Designing a Minibinder against a TOBE Domain-Containing Protein

A phenylalanine at the end of a short helix stands out on this face of the target, a TOBE domain-containing protein from Nocardioides sp. Beside it runs an edge strand, and at the strand's start sits an arginine. The binder was a 93-residue minibinder. All structures, and all judgements of binding, came from a prediction model's view of the interface; nothing was tested in the lab.

Target sequence: GDRVAVMSAGELQQVATPLELYRRPANLFVAGFIGSPQMNLIEAKPVGGQATIGDYQVPADATALGRASGTVTVGVRPEAWRLAGPAEGGLPVRVTVVEELGSDSYVYGTCDVEGTPSTIIVRVSAKDQVGKGETIHVTTDASEVHVFDTTSGLRLSE

Starting binder sequence: MSVIVRFELEGDSFEVSSDLLRRVADRFPDFRDNFRVASSERVGDRQVAALIWYDEDGNLRVALRYDDPNGAPREIEVDRALDDADVTVRLPD

Computed backbone of the complex, before any changes:
């Protein structure tokens, strides 16, 4: 298949098939570049073998978190989020824009990262009827969470 | 001869060169012509990326990905001949 060499400032970042770049970006730069819309990249603190965003415990690989030199950046693709039930918890997202695409919609919103809003993009079914101005809660699975070292930018997760 | 495509966005500019294709081909000779190069950098307050490749007919192709002012992703492919040494593409605001 086709291979793509991802370059930044004249320096090679990763060379792989589009599927490999999509599934296993080697660093934050590639992660933010590959995919449309882009992967959500949200800073989190690794505490006690867990990563947190506000009160939300990100289901991330503890071994990967243990490799971090400091803060981590968790990556979750828009389609890897799912709406959480009321008792399930989840990451609160204030919806600012909903882009209808037919059977699916992209929800653009913000989540709180230590008092600072961070942009988040979530793909939902059109049946979910998510509206502008609404606060939804989203969660994901550990297999869908990419972990990067925030300082080096390098991938830590398998 | 290399081709340089310059994208102009709100008074800033970003370039991509066909030399990137040669550099990758030299470094990974097993790829031959079956690859693309994605080059990205910060332009003003935005991250932009250019994709450059030769199509099946050997024609140079270039596409640009960037976020519009509202943060939504946009992609445009340059649909003019890339046979000049310098090509300038002006993007809408």
């Amino acid at each position: 298949g086709d291979r793509v060499a991802v370059m930044s400032a004249g320096e090679l970042q990763q060379v792989a098939t589009p599927l490999e770049l999509y599934r296993r970006p080697a660093n934050l730069f590639v992660a933010g570049f590959i995919g449309s819309p882009q992967m959500n990249l949200i800073e989190a603190k690794p505490v006690g073998g867990q990563a947190t965003i506000g009160d939300y415990q990100v289901p991330a690989d503890a071994t990967a978190l243990g490799r971090a030199s400091g803060t981590v950046t968790v990556g979750v693709r828009p389609e890897a989020w799912r709406l959480a039930g009321p008792a399930e918890g989840g990451l609160p997202v204030r919806v600012t824009v909903v882009e209808e695409l037919g059977s699916d919609s992209y929800v653009y919103g913000t989540c709180d990262v230590e008092g600072t809003p961070s942009t988040i993009i979530v793909r939902v079914s059109a049946k979910d009827q998510v509206g502008k101005g609404e606060t939804i809660h989203v969660t994901t699975d550990a297999s869908e969470v990419h972990v990067f070292d925030t300082t080096s930018g390098l991938r830590l997760s398998e | 001869m290399s081709v340089i495509v310059r994208f102009e966005l709100e008074g800033d500019s970003f370039e991509v060169s066909s030399d990137l294709l040669r550099r990758v081909a030299d470094r990974f000779p097993d790829f031959r012509d079956n690859f693309r190069v994605a080059s990205s950098e910060r332009v003003g307050d935005r991250q932009v990326a250019a994709l450059i490749w030769y199509d099946e007919d050997g024609n140079l192709r270039v596409a640009l990905r960037y976020d519009d002012p509202n943060g939504a992703p946009r992609e445009i492919e340059v649909d003019r001949a890339l046979d000049d040494a310098d090509v300038t593409v002006r993007l809408p605001d």

The prominent phenylalanine is the target's Phe33, with Phe29 one helical turn before it. The edge strand covers target residues Val4 to Ser8, and the arginine is Arg3. In the starting model, binder strand 3 paired with that edge through the backbones of Arg36, Ala38 and Ser40. Binder residues Phe31 and Phe35, both in a loop, lay against Arg3, and Val24, on helix 1, touched Ala5. Each variant below was built on the reference, the best design so far, and replaced it only if predicted to bind better.

1. The binder was changed by F31H. In the reference, the loop residue Phe31 touched the target's Arg3 and Val15. What followed for predicted binding was impairment. The model did not settle on a placement for His31, so its contacts cannot be read. Histidine's smaller, more polar ring probably suited this spot less well than phenylalanine's.

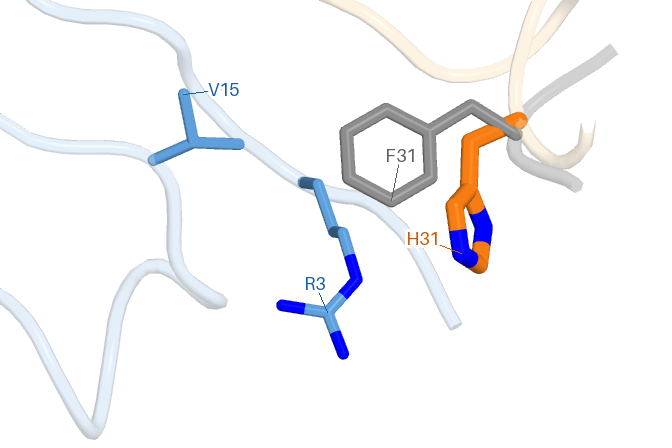
Close-up of F31H near target residues Arg3 and Val15, with the old side chain in gray, the new one in orange and the target's residues in blue. Dashes in these pictures mark polar contacts in a single prediction; the discussion ignores those that don't recur across predictions.

2. It was the S40W variant whose binding was assessed next. Ser40, on strand 3, paired by backbone with the target's Met7 and touched Phe29. The predicted binding was on par with that of the reference, which therefore stayed. Trp40 kept the backbone pairing and reached Ser8, Phe29, Gly32 and Phe33, while the binder's Leu51 also came to touch Phe33. The large aromatic ring was evidently tolerated, but the contacts do not explain why so much added surface brought no predicted gain.

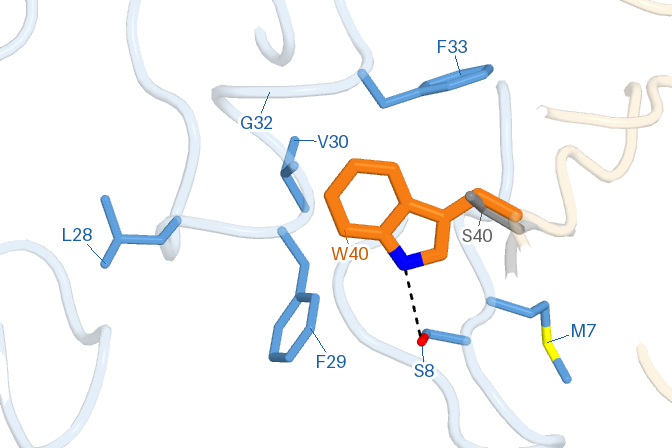
Close-up of S40W with target residues Met7, Ser8, Leu28, Phe29, Val30, Gly32 and Phe33.

3. The next variant carried R36V/A49G. Arg36, on strand 3, paired by backbone with the target's Arg3 and Ala5; Ala49, on strand 4, touched Phe33. With both mutations, the modelled complex appeared as stable as the reference, which was kept. Val36 preserved both backbone pairings. Gly49 hardly met Phe33, and Arg65 lost its side-chain hydrogen bond to the backbone of Phe33, but Leu51 gained a contact there. The preserved pairing probably helped, since it does not depend on the side chain at position 36.

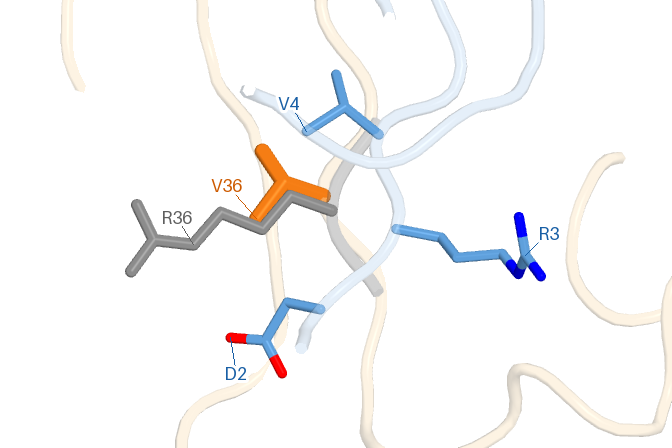
Close-up of R36V with target residues Asp2, Arg3 and Val4.

4. Two small hydrophobic positions were altered together in V24L/A38G. Val24, on helix 1, touched the target's Ala5. Ala38, on strand 3, paired by backbone with Ala5 and Met7 and lay against Val6 and Phe33. The pair of mutations left the binder a much weaker one, by prediction. Neither new residue was placed reliably, and the two effects cannot be separated here. One possibility is that glycine, lacking a side chain, gave up the contact with Val6 and Phe33.

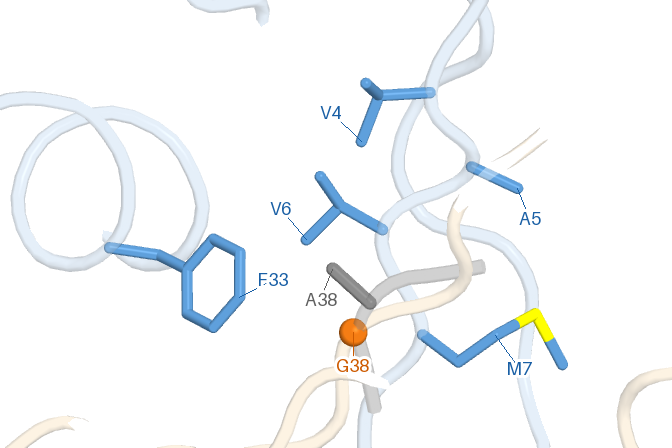
Close-up of A38G with target residues Val4, Ala5, Val6, Met7 and Phe33.

5. F31Y/R36W returned to two positions already met: Phe31, against the target's Arg3 and Val15, and Arg36, paired by backbone with Arg3 and Ala5. Per the model, this variant probably impaired recognition of the target. No dependable pose emerged for Tyr31 or Trp36. Tyrosine adds a polar hydroxyl to the ring at position 31, which may have been unwelcome, but the combined test cannot assign blame.

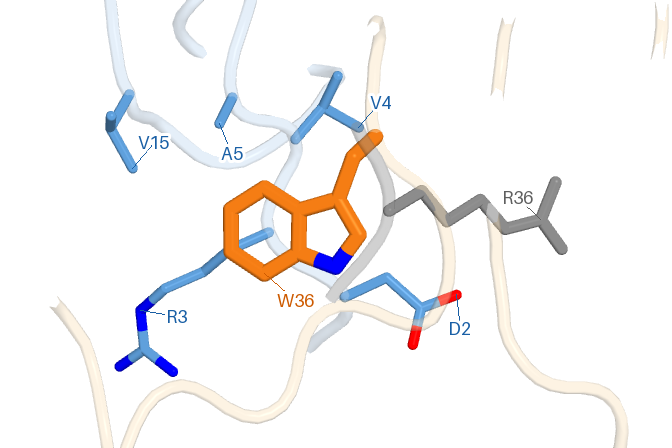
Close-up of R36W, laid onto the earlier design's pose, with target residues Asp2, Arg3, Val4, Ala5 and Val15.

6. The binder was changed by N34H/R36Q. Asn34, in the loop before strand 3, only grazed the target's Gly1, Asp2 and Arg3, while Arg36 made its usual backbone pairings with Arg3 and Ala5. What followed was a predicted impairment. The model gave no trustworthy arrangement for either new residue. With two changes and no readable contacts, the cause stays open.

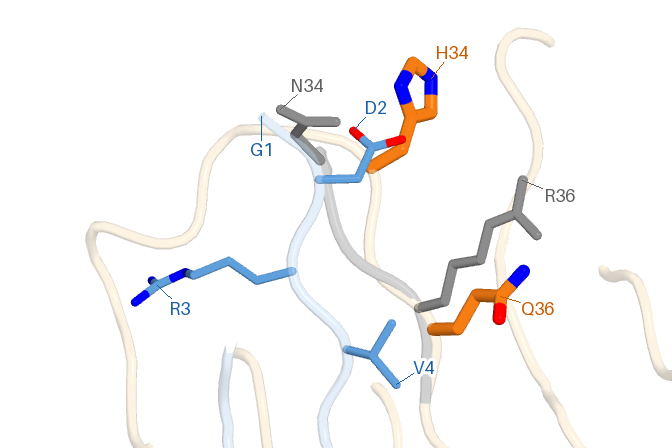
Close-up of R36Q and N34H with target residues Gly1, Asp2, Arg3 and Val4.

7. It was the R36W/S40F variant whose binding was assessed here. Arg36 paired by backbone with the target's Arg3 and Ala5, and Ser40 paired with Met7 and touched Phe29. The predicted binding was on par with that of the reference, so neither mutation was carried forward. Trp36 kept its pairings and added contacts with Gly1 and Val4; Phe40 kept its own and reached Val6, Phe29 and Phe33. Bulky aromatic residues were thus accommodated at both positions, though the extra contacts brought no predicted advantage.

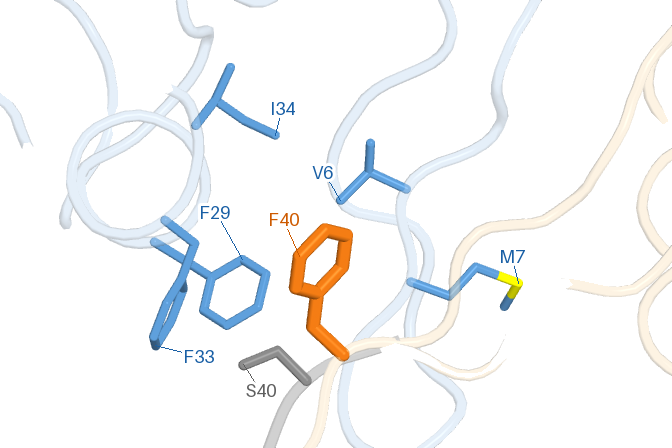
Close-up of S40F with target residues Val6, Met7, Phe29, Phe33 and Ile34.

8. The next variant carried A38S alone. Ala38 paired by backbone with the target's Ala5 and Met7, and its methyl group lay near Val6 and Phe33. With serine there, the modelled complex appeared less stable than the reference. Ser38 had no reliable pose. The likely reason is polarity: serine brings a hydroxyl to a spot facing hydrophobic side chains.

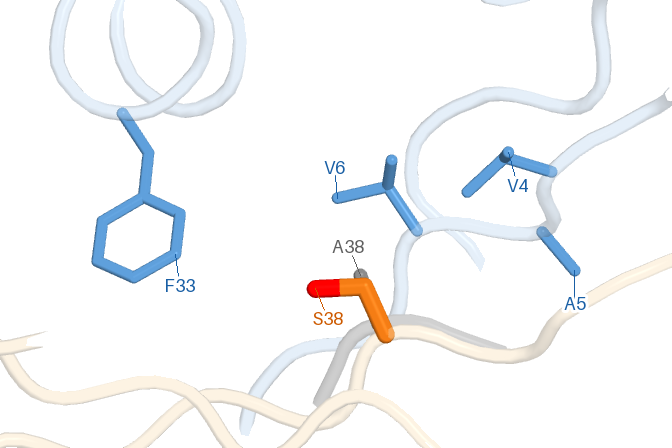
Close-up of A38S with target residues Val4, Ala5, Val6 and Phe33.

9. S39L changed the neighboring residue on strand 3. Ser39 made only slight contact with the target's Met7. The mutation left the binder a weaker one, by prediction. Leu39 could not be placed with confidence, and the little that Ser39 touched does not explain the result.

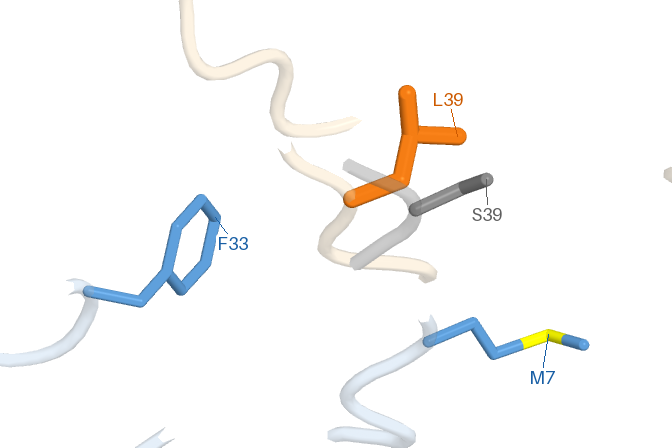
Close-up of S39L with target residues Met7 and Phe33.

10. F35M/S40N altered one loop residue and one strand residue. Phe35 lay against the target's Arg3; Ser40 paired by backbone with Met7 and touched Phe29. Per the model, the variant probably impaired recognition of the target, and by a large margin. Neither Met35 nor Asn40 had a dependable pose. Methionine lacks the aromatic ring that Phe35 offered Arg3, which may have contributed, but the share of each mutation is unknown.

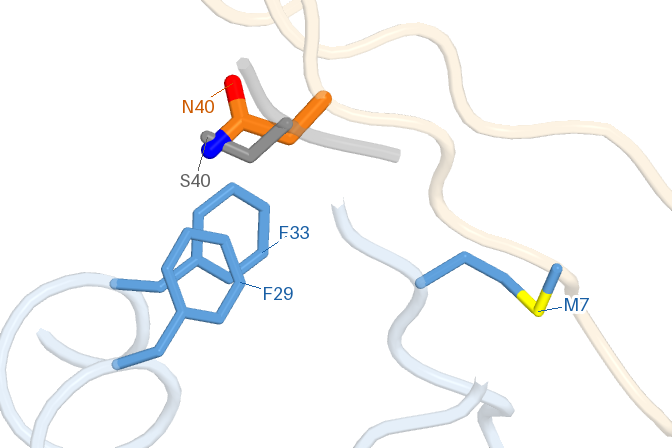
Close-up of S40N with target residues Met7, Phe29 and Phe33.

11. The binder was changed by V24A, a single mutation on helix 1, where Val24 touched the target's Ala5. What followed was a large predicted impairment. The model offered no firm position for Ala24. Alanine is smaller than valine, so it probably filled the space beside Ala5 less well.

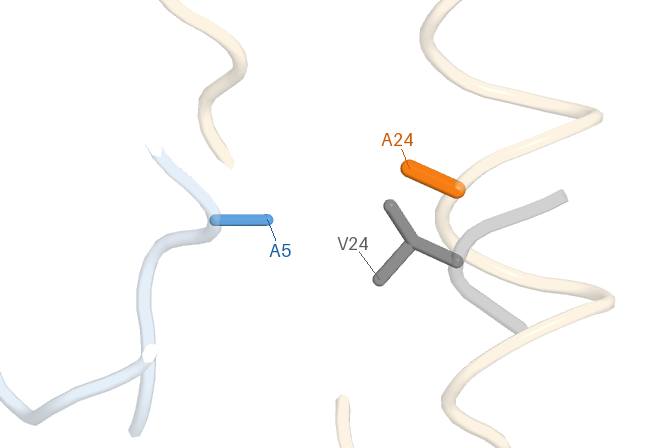
Close-up of V24A with target residue Ala5.

12. It was the S40R variant whose binding was assessed next. Ser40 still paired by backbone with the target's Met7 and touched Phe29. The predicted binding was weaker than that of the reference. Arg40 had no reliable placement. A positive charge probably fits poorly beside the hydrophobic Phe29 and Phe33.

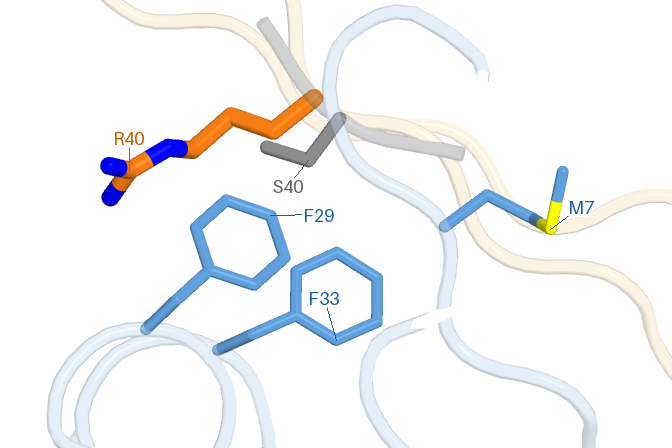
Close-up of S40R with target residues Met7, Phe29 and Phe33.

13. The next variant carried S39N/Q47R. Ser39 made slight contact with the target's Met7, and Gln47, on strand 4, barely met Phe29. With both mutations, the modelled complex appeared more stable than the reference, and the variant became the new reference. Asn39 touched no more than Ser39 had. Arg47 lay against Phe33 and Gln38, and its side chain hydrogen-bonded to Gln38 and to the backbone of Phe33 and Gly35. Ala38 lost its contacts with Val6 and Phe33, and Arg65 lost a hydrogen bond to the backbone of Phe33. The long, charged Arg47 is the likelier source of the gain, though the pair was never split.

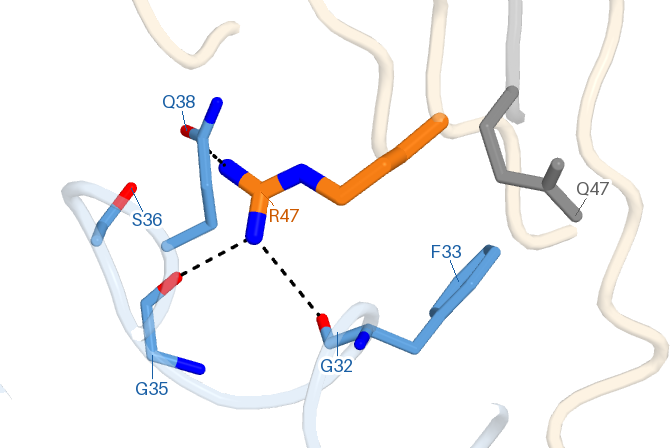
Close-up of Q47R, with the old binder laid onto the new pose, and target residues Gly32, Phe33, Gly35, Ser36 and Gln38.

14. R42Q changed a strand 3 residue whose side chain hydrogen-bonded to the backbone of the target's Gly32. The mutation left the binder a weaker one, by prediction, and Arg42 was retained. Gln42 held no steady contact with the target. Elsewhere, Arg47 no longer lay against Phe33, and the backbone of Ser40 lost a hydrogen bond to Ser8; small new contacts with Val4 and Met7 did not make up for this. Glutamine is shorter and uncharged, which probably cost the link to Gly32.

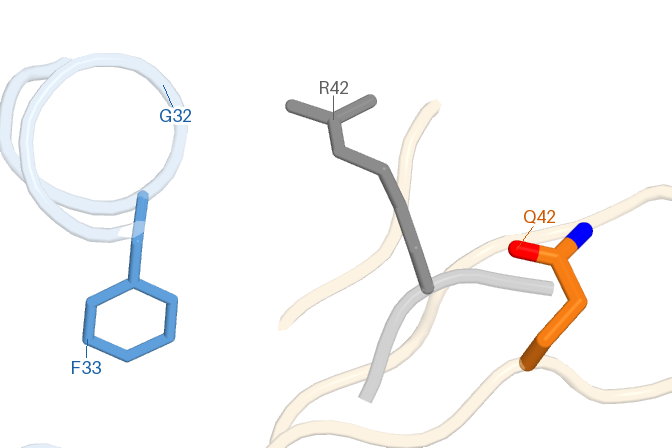
Close-up of R42Q with target residues Gly32 and Phe33.

15. N34D put an acid in the loop where Asn34 paired by backbone with the target's Arg3. Per the model, it probably enhanced recognition of the target, and the variant became the reference. The side chain of Asp34 hydrogen-bonded to the backbone of Gly1, while Ser40 lost its backbone hydrogen bond to Ser8. A negative charge probably suits this spot, close to the positively charged Arg3.

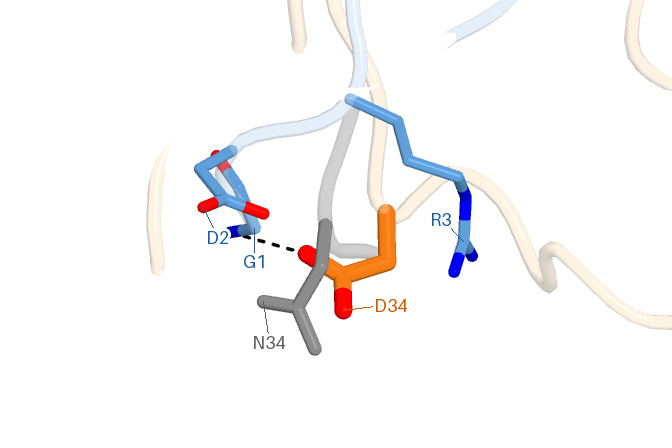
Close-up of N34D with target residues Gly1, Asp2 and Arg3.

16. The binder was changed by D34T/P73A. Asp34 hydrogen-bonded to the backbone of the target's Gly1, and Pro73, on strand 6, touched Ser36. What followed was a large predicted impairment. Thr34 still bonded to Gly1, through both side chain and backbone, and Arg47 gained a bond to Gln38. Ala73, however, hardly met Ser36, and Val24 lost Ala5. Since the link to Gly1 survived, the missing negative charge may have mattered, but P73A clouds the comparison.

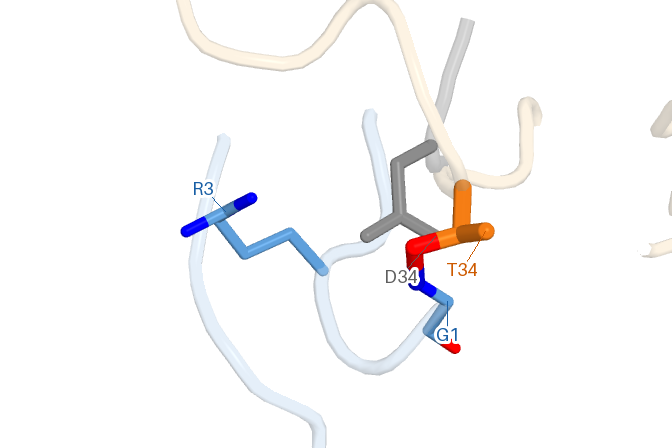
Close-up of D34T with target residues Gly1 and Arg3.

17. It was the F35N variant whose binding was assessed here. Phe35 lay against the target's Arg3. The predicted binding was weaker than that of the reference. Asn35 touched Gly1 and Arg3, and the binder's Asp30 formed a salt bridge with Arg3. Yet Phe31 shifted from Arg3 to Ala5, and Arg42 and Arg47 lost hydrogen bonds to the backbone of Gly32 and Phe33, respectively. Small, polar asparagine probably could not replace the broad aromatic surface of phenylalanine.

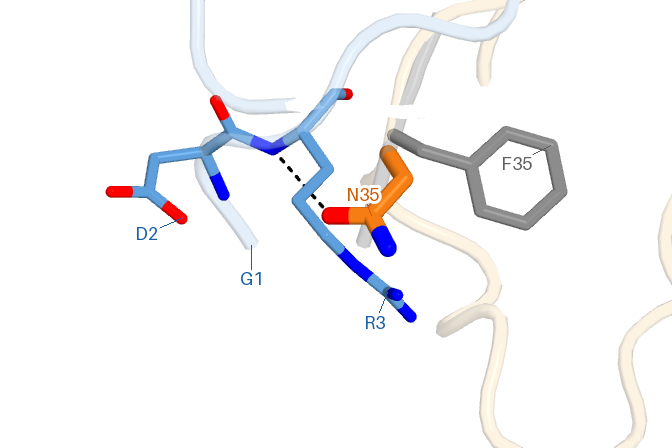
Close-up of F35N with target residues Gly1, Asp2 and Arg3.

18. The next variant carried L20D/S40M. Leu20, on helix 1, barely met the target's Met7; Ser40 paired by backbone with Met7 and touched Phe29 and Phe33. With both mutations, the modelled complex appeared more stable than the reference, and they were carried forward. Asp20 made no more contact than Leu20 had. Met40 kept the pairing, lay against Val6, Phe29, Phe33 and Ile34, and regained the backbone hydrogen bond to Ser8, while Ala49 lost Phe33. Methionine's long hydrophobic side chain probably suited this greasy patch, though L20D was not tested apart.

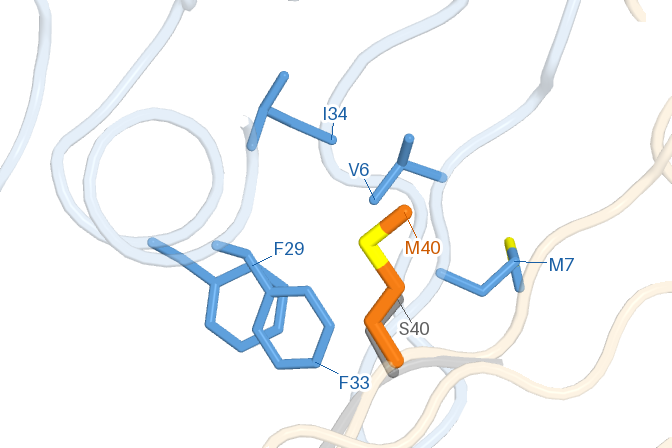
Close-up of S40M with target residues Val6, Met7, Phe29, Phe33 and Ile34.

This last variant was the best design overall, predicted to bind far better than the start. It carried L20D, N34D, S39N, S40M and Q47R.

Final binder sequence: MSVIVRFELEGDSFEVSSDDLRRVADRFPDFRDDFRVANMERVGDRRVAALIWYDEDGNLRVALRYDDPNGAPREIEVDRALDDADVTVRLPD

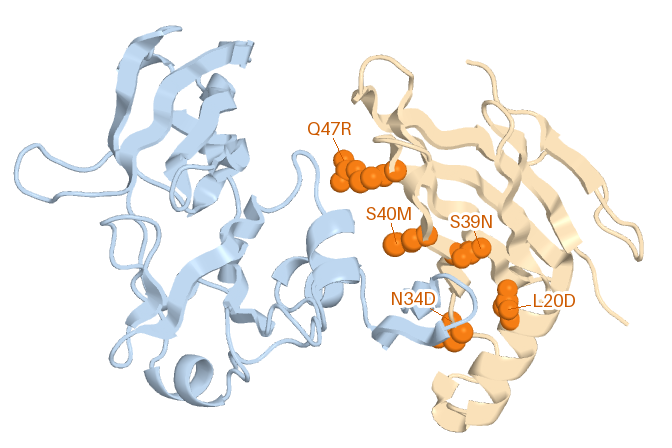
The whole final complex, with the target in pale blue, the binder in pale orange and the side chains that differ from the start as orange spheres.

What this target wants from a binder, as far as the predictions go, is a strand paired with its edge and side chains matched to what lies on either side. At binder positions 31 and 35, near the target's Arg3, they favored phenylalanine; every substitute tried did worse, though some were tested in pairs. At 24, valine was favored beside Ala5, and alanine was much worse. At 38, alanine was favored, with serine worse and glycine poor in a paired test.

Position 40 faces Phe29 and Phe33. There the predictions favored methionine, tested with L20D, accepted large aromatics without gain, and disfavored arginine. Arginine was favored at 42 and, probably, at 47, where it can reach backbone around the end of the helix. Aspartate was favored at 34, near Gly1 and Arg3. Position 36 pairs through its backbone and tolerated valine, and also tryptophan in one of two pairings.

The predictions advise against trimming the small hydrophobic contacts, placing polar groups against the greasy patch, or giving up the aromatic rings near Arg3. They also caution that more contact does not always mean better predicted binding.